# Side-chain changes in a minibinder against a bacterial DUF3830 family protein

The starting design was a 63-residue minibinder modelled against a bacterial DUF3830 family protein, with its second strand and second helix forming most of the interface. Nothing was measured in a lab: both the structures and the effects of the changes were computed.

Target sequence: MTTRRLYLKFVDKDVQGNIDLYWENAPVTCETIWNALVNPVRMPAGHAMFAGPEIMTGLPAEAQTFDPLSIPAENQTCFPIAGELLWFYQAKNLMKGMTDEFWEIGMFYDNGGRIFGPIGWTPCNIFGRMTEGLEEVAAACRSIRIEGIQTVEVGRLA

Starting design: ERSKEIEELKKKIKEKAKDFPNLEIYDGKNYLDVETDDPNDDYKELQYLGYRLFFKAVKLELE

Predicted complex (target, then binder):
Amino acid sequence: MTTRRLYLKFVDKDVQGNIDLYWENAPVTCETIWNALVNPVRMPAGHAMFAGPEIMTGLPAEAQTFDPLSIPAENQTCFPIAGELLWFYQAKNLMKGMTDEFWEIGMFYDNGGRIFGPIGWTPCNIFGRMTEGLEEVAAACRSIRIEGIQTVEVGRLA
Amino acid sequence: ERSKEIEELKKKIKEKAKDFPNLEIYDGKNYLDVETDDPNDDYKELQYLGYRLFFKAVKLELE
């Protein structure tokens, strides 16, 4: 395969965007996430507070097939651009007063995004960018603010 | 039941948000988003409540 791409689809809206992977700048992240997506996965997606135009989703249990602590810091920023995807592993008890574990895949659907969360400015691995279908996906992302949590599917494009 | 917990948490977030001028609040079904042009550490409690809300909302959708 000369090009390996992912997709993200809002299942109930039948809206899909296609994602180019940053193999050169985030090779371990890209390879690890690609390998975990042997089958497409579905997860709820929510809108992030205080991060600007970001939705948060993640890997469900069936794709949690690797040691998330084995992914090194790669291609990190707090200021991604429109279409970019982040990877972040929230270990149990990482955040003060919270026990949740979270295998996060985030996506920024417009410019002006900033990775500012409960533990402060949190540089995350930027491992891909949605380069096709972003306009329609961004509209779906904005609808989360009014309609609430929606189901997204993430998988290998081909 | 889980929906009731979500509504109670949304109410708490909206009450705390009154302490801050110029916040944008997006009140959705079983969810809430809050935004500002100038985030800083003063919003830390709201951010924690927002993450708690997110995880409860995710659990509701997965049930």

The binder's second strand ran beside target H47, M49 and F50, with D33 and E35 forming salt bridges to target R145. Its second helix lay across target F116, P118, M98 and F102 and ended near target P44. Below, residues belong to the binder unless marked as the target's.

## Variant 1

E35→K + F55→Y weakened the modelled interaction. In the second strand, E35 had formed salt bridges with target R114 and R145, whereas lysine put a positive charge beside that second arginine. Repulsion probably outweighed any benefit from Y55's new hydrogen bond to target Q90. The starting design stayed.

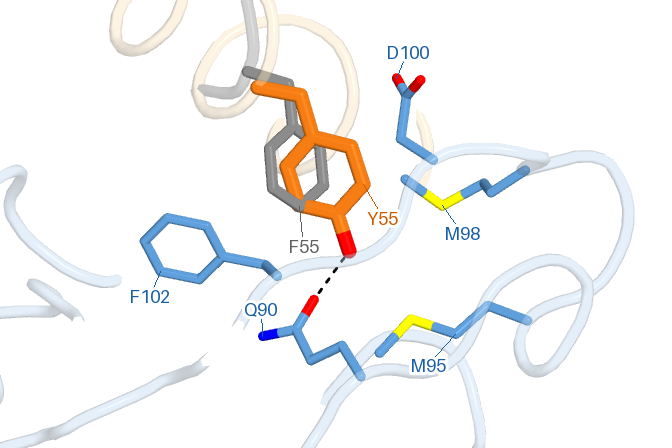
F55→Y near target Q90, M98 and F102, with the old side chain gray, the new one orange and target residues blue. Each close-up shows one of several predicted models, with close polar atoms joined by dashes; a bond that most other predictions lack is treated as absent in the text.

## Variant 2

K44→R + Y51→M, both in the second helix, strengthened the modelled interaction. R44 kept lysine's hydrogen bond to the backbone of target G117 and added packing on target F116. M51 traded target M95 for M56, its flexible side chain perhaps fitting that greasy patch better. Either change could have helped, and both were carried forward.

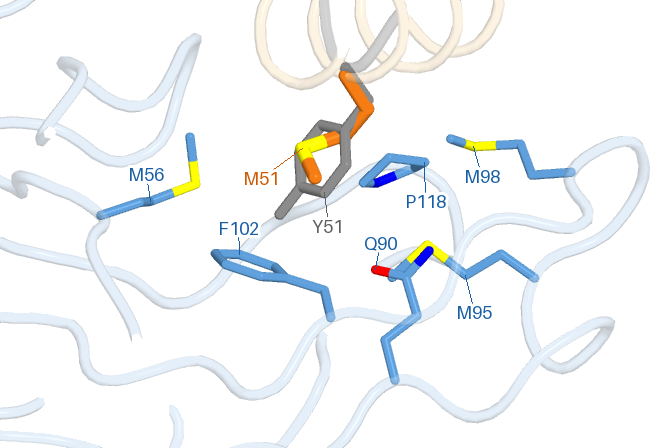
Y51→M among target M56, M95, M98 and P118.

## Variant 3

D33→I + Y48→E left the modelled interaction about the same. I33 lost aspartate's hydrogen bond to target H47 and salt bridge to target R145, but packed on both and on target M49. E48 exchanged aromatic packing for a salt bridge with target K96. Gains and losses may have cancelled, and neither change was kept.

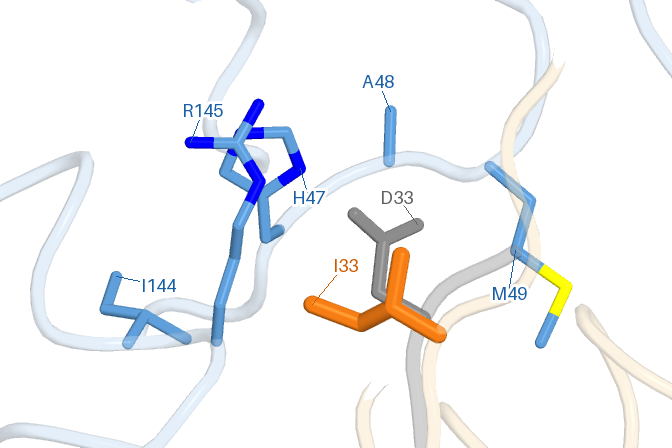
D33→I beside target H47, M49 and R145.

## Variant 4

With E35→K + F54→K, the modelled interaction became far weaker, and no reliable pose emerged. F54 had sat against target G46, M56, F102 and I149, a nonpolar setting likely to disfavor a charge. E35's salt bridges were also removed, so the blame could not be divided.

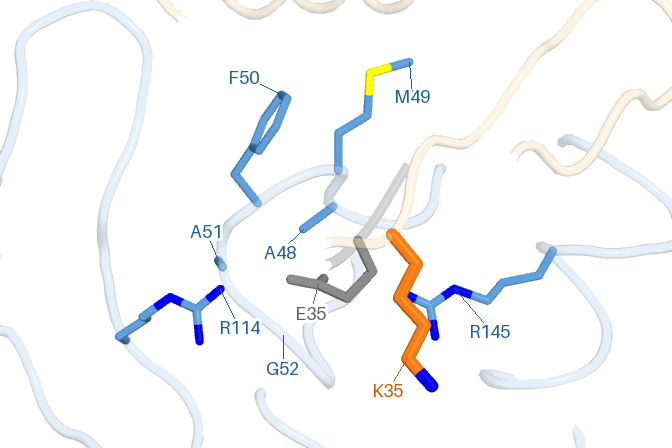
E35→K with target F50, R114 and R145.

## Variant 5

E35→F + V58→N also made the modelled interaction much weaker. F35 packed on target G52 and R114 but could not reproduce glutamate's salt bridges or its hydrogen bonds to the target backbone. N58 still touched target P44, so the missing acid seemed the likelier cause.

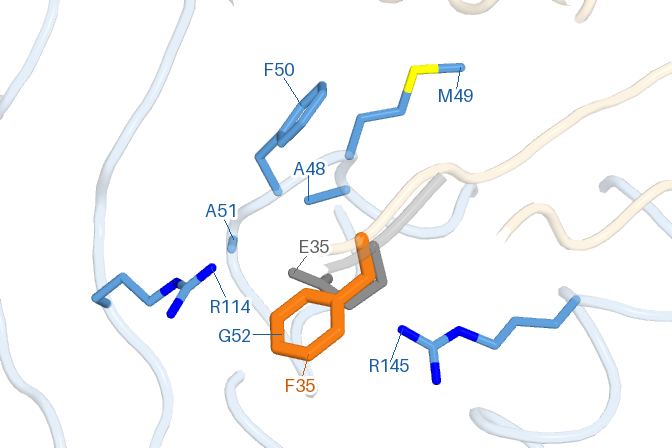
E35→F near target G52, R114 and R145.

## Variant 6

K29→E + Y43→H made little difference to the modelled interaction and was not kept. Loop position 29 only grazed the target around E147 with either charge. H43 packed on target F50 as tyrosine had, suggesting that a smaller ring sufficed.

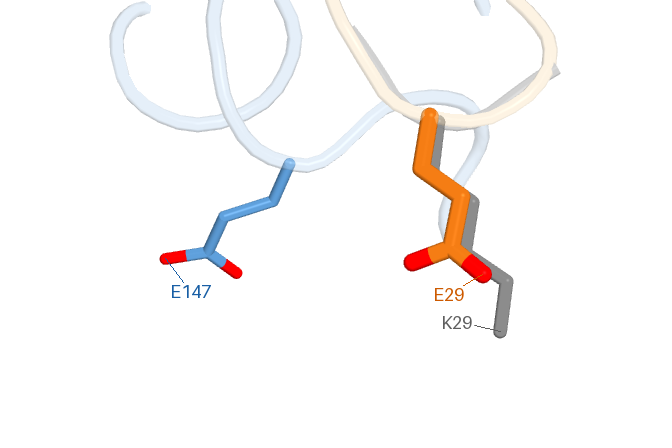
K29→E near target E147.

## Variant 7

Y43→W + R44→T gave a weaker modelled interaction. W43 added contact with target F116, but T44 made no lasting contact, giving up arginine's packing and its hydrogen bond to target G117. Threonine was probably too short, though tryptophan's bulk may also have mattered.

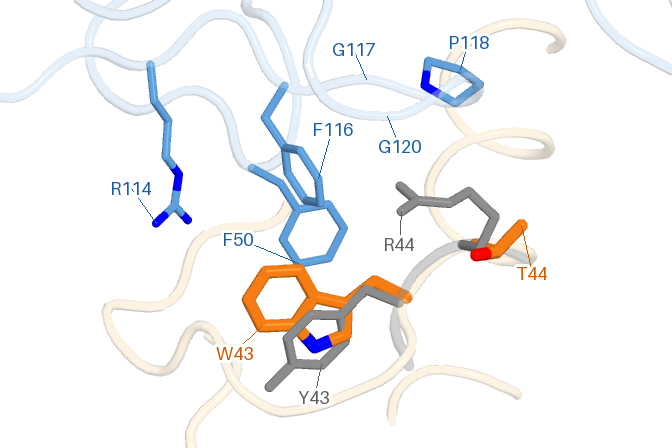
Y43→W + R44→T beside target F50, F116, G117 and P118.

## Variant 8

The modelled interaction weakened sharply with Y26→D + R44→E. In the first strand, D26 hardly reached target R145, where tyrosine had packed. E44 left the target's F116–P118 loop for a salt bridge with target K96. That new charge pair apparently did not make up for the lost contacts.

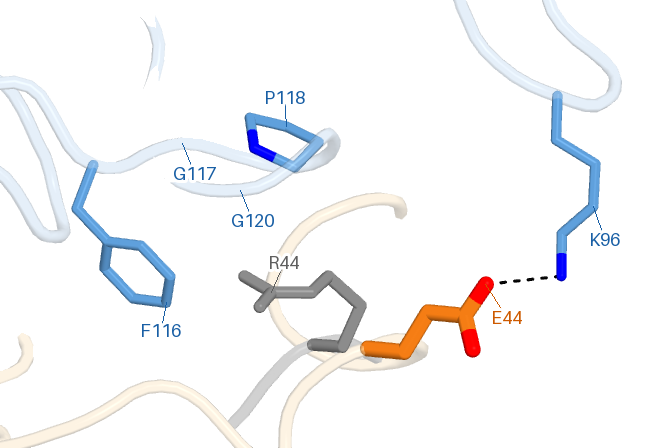
R44→E with target K96, F116 and P118.

## Variant 9

D33→V + Y48→E produced a stronger modelled interaction and became the best design so far. V33 packed on target H47 and R145, and E48 again paired with target K96. Nearby, Y26 gained a hydrogen bond to target R145, and K29 a backbone hydrogen bond to target I146.

This differed from variant 3 only in having valine instead of isoleucine. The smaller side chain may have let the neighboring strand and loop settle closer.

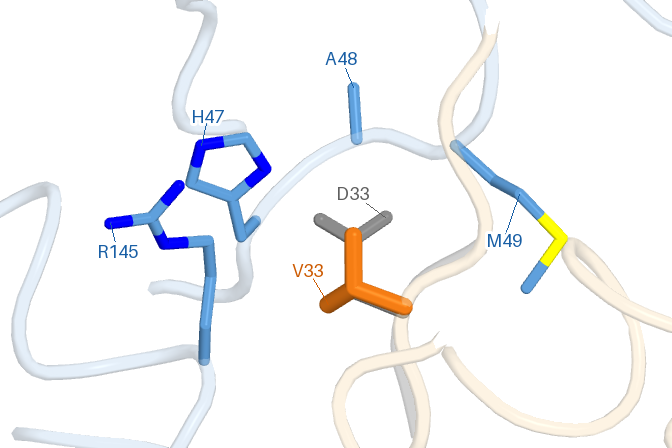
D33→V against target H47 and R145.

## Variant 10

A57→Q + K59→H, late in the second helix, greatly weakened the modelled interaction. H59 lost the salt bridge that K59 made with target D100. Q57 still touched target I149, but its extra bulk may have displaced the binder, since Y26, K29 and Y31 all lost contacts.

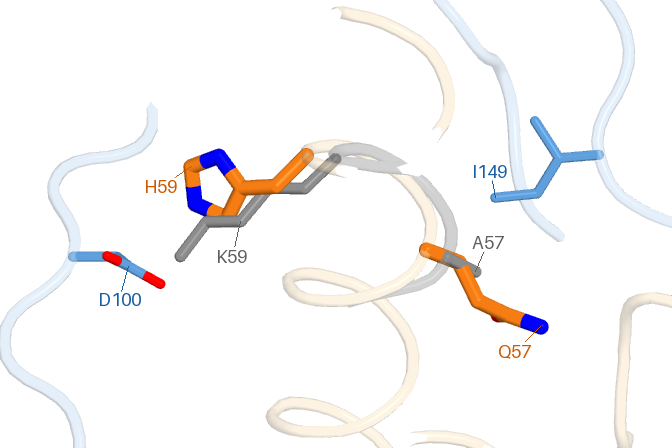
A57→Q + K59→H near target I149 and D100.

## Variant 11

Y43→M + Q47→M left the modelled interaction essentially unchanged and was not kept. Position 43 still packed on target F50. M47 lost glutamine's hydrogen bonds to the backbone of target F116 and G117, yet retained its packing there and on target F50 and P118. Nonpolar contact seemed enough.

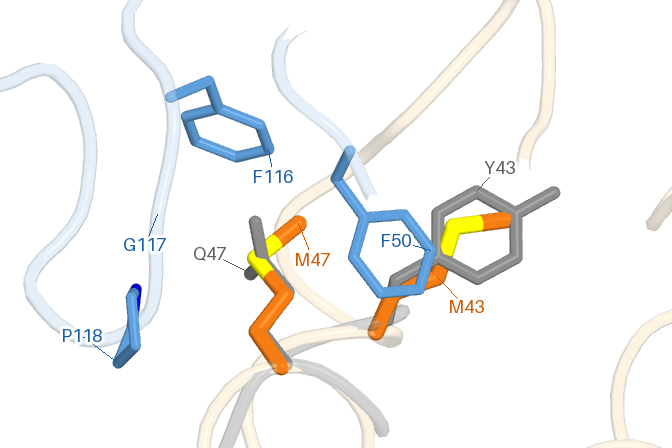
Y43→M + Q47→M against target F50, F116, G117 and P118.

## Variant 12

After Y43→L + E61→A, the modelled interaction held roughly steady, so the best design so far stayed. L43 covered target F50, and A61, near the helix end, still touched target P44 and I149. Neither the ring nor the acid appeared essential.

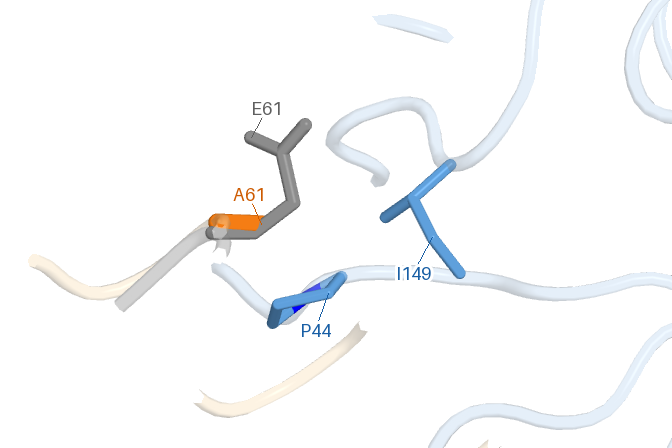
E61→A beside target P44 and I149.

## Variant 13

L32→Y + R44→H left the modelled interaction far weaker. Y32, just before the second strand, packed on target M49, and H44 swapped packing on target P118 for a hydrogen bond to its backbone. Those local changes did not explain the size of the drop, although Y26, K29 and Y31 again lost contacts.

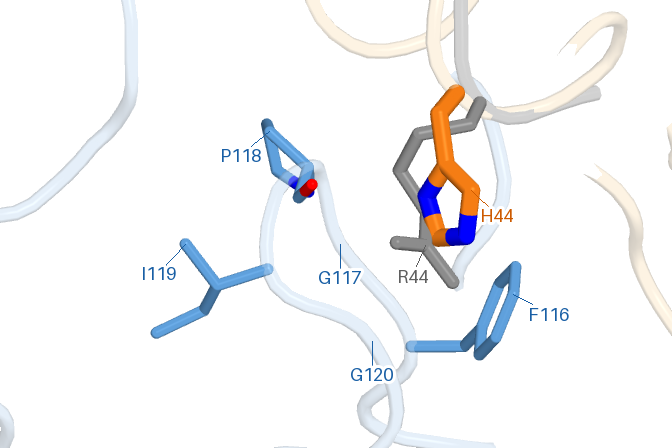
R44→H near target G117 and P118.

## Variant 14

Y26→V + M51→Y weakened the modelled interaction. V26 kept its packing but could not hydrogen-bond to target R145. The restored Y51 touched target M95 instead of M56, and F55 lost contact with target Q90 and M98. This fitted a preference for methionine at 51 without isolating it.

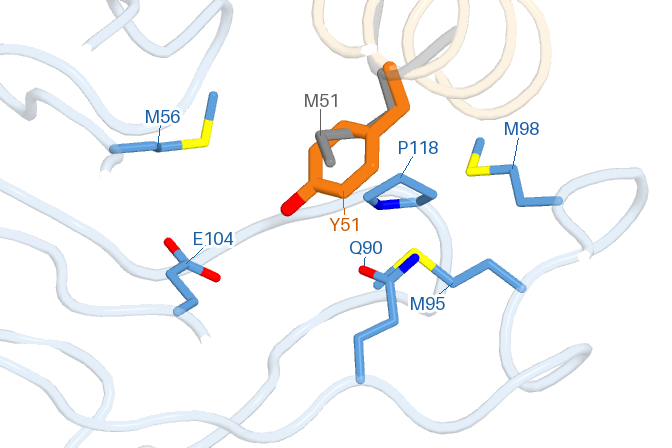
M51→Y among target M56, M95, M98 and P118.

## Variant 15

E35→K + Q47→Y resulted in a weaker modelled interaction. K35 lost the salt bridge to target R145 and only brushed target M49. Y47 kept glutamine's packing partners but not its hydrogen bonds. Since methionine had been tolerated at 47, the charge reversal was the stronger suspect, though the larger ring could have contributed.

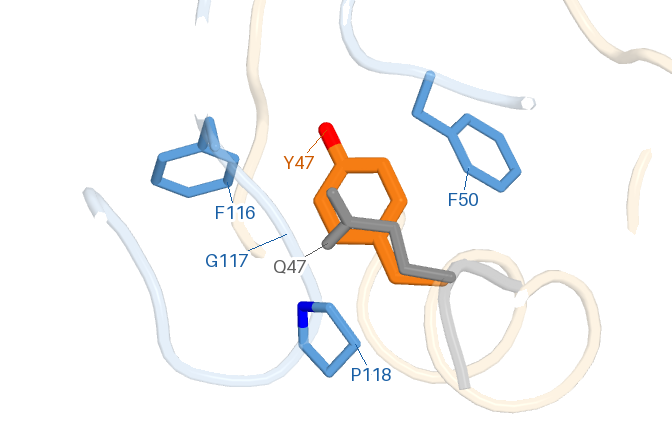
Q47→Y against target F50, F116, G117 and P118.

## Variant 16

G28→P + Q47→M made the modelled interaction stronger, and both were carried forward. Glycine had scarcely touched the target, whereas proline packed along target R145, I146, E147 and G148 and may have stiffened its loop. The gain came despite Y26 and K29 losing their hydrogen bonds to the target. M47 packed as in variant 11, which had shown no gain, making proline the likelier contributor.

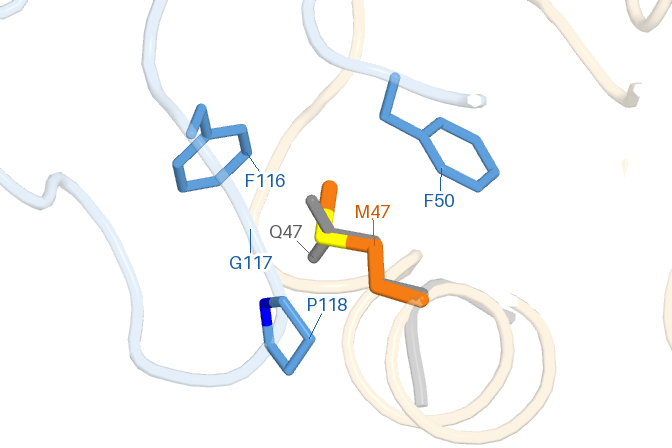
Q47→M beside target F50, F116, G117 and P118.

## Variant 17

D41→E + V58→S had no clear effect on the modelled interaction and was not kept. Either acid at 41, early in the second helix, only skimmed target F116. S58 still touched target P44, suggesting that this site tolerated a small polar residue.

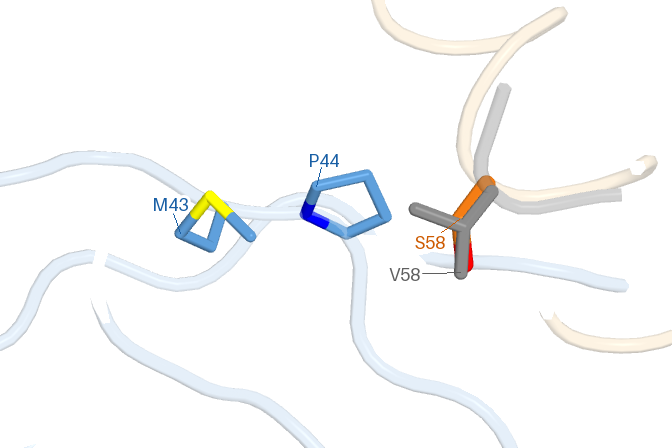
V58→S near target M43 and P44.

## What this target wants from a binder

Variant 16 was the best overall, carrying G28→P + D33→V + K44→R + Q47→M + Y48→E + Y51→M. Its modelled interaction was far stronger than the starting design's, and its interface was confidently predicted.

Final design: ERSKEIEELKKKIKEKAKDFPNLEIYDPKNYLVVETDDPNDDYRELMELGMRLFFKAVKLELE

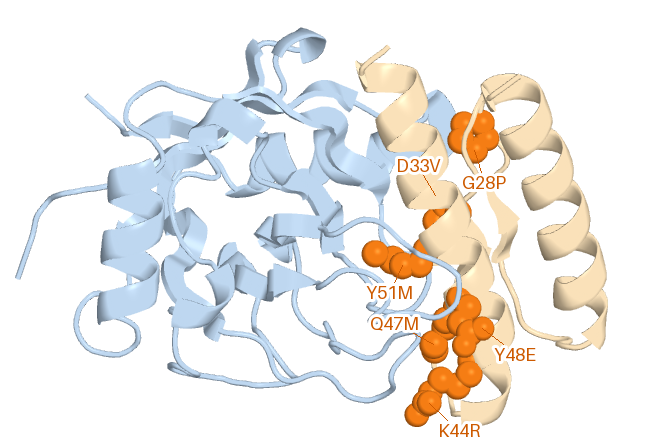
The final complex, with the target pale blue, the binder pale orange and side chains that differ from the start as orange spheres.

The predictions favored a largely nonpolar helix face: M47 over target F50 and P118, with M51, F54 and F55 covering the patch formed by target M56, M98 and F102. Around target R145, they favored packing from Y26, P28 and V33, plus an acid at 35. Valine did better than isoleucine at 33, and Y31 held the adjacent surface at target G46 and H47.

At the edges, the favored design had a long, basic side chain at 44 against target P118, glutamate at 48 by target K96, and lysine at 59 paired with target D100. Position 43 accepted histidine, methionine or leucine, and positions 29, 41 and 61 also looked tolerant.

The predictions argued most consistently against replacing E35 with lysine or phenylalanine, or R44 with threonine, glutamate or histidine. A charge at 54, extra bulk at 32 or 57, and loss of Y26 or K59 also accompanied weaker modelled interactions. Because changes came in pairs, most of these single-position preferences remained inferences.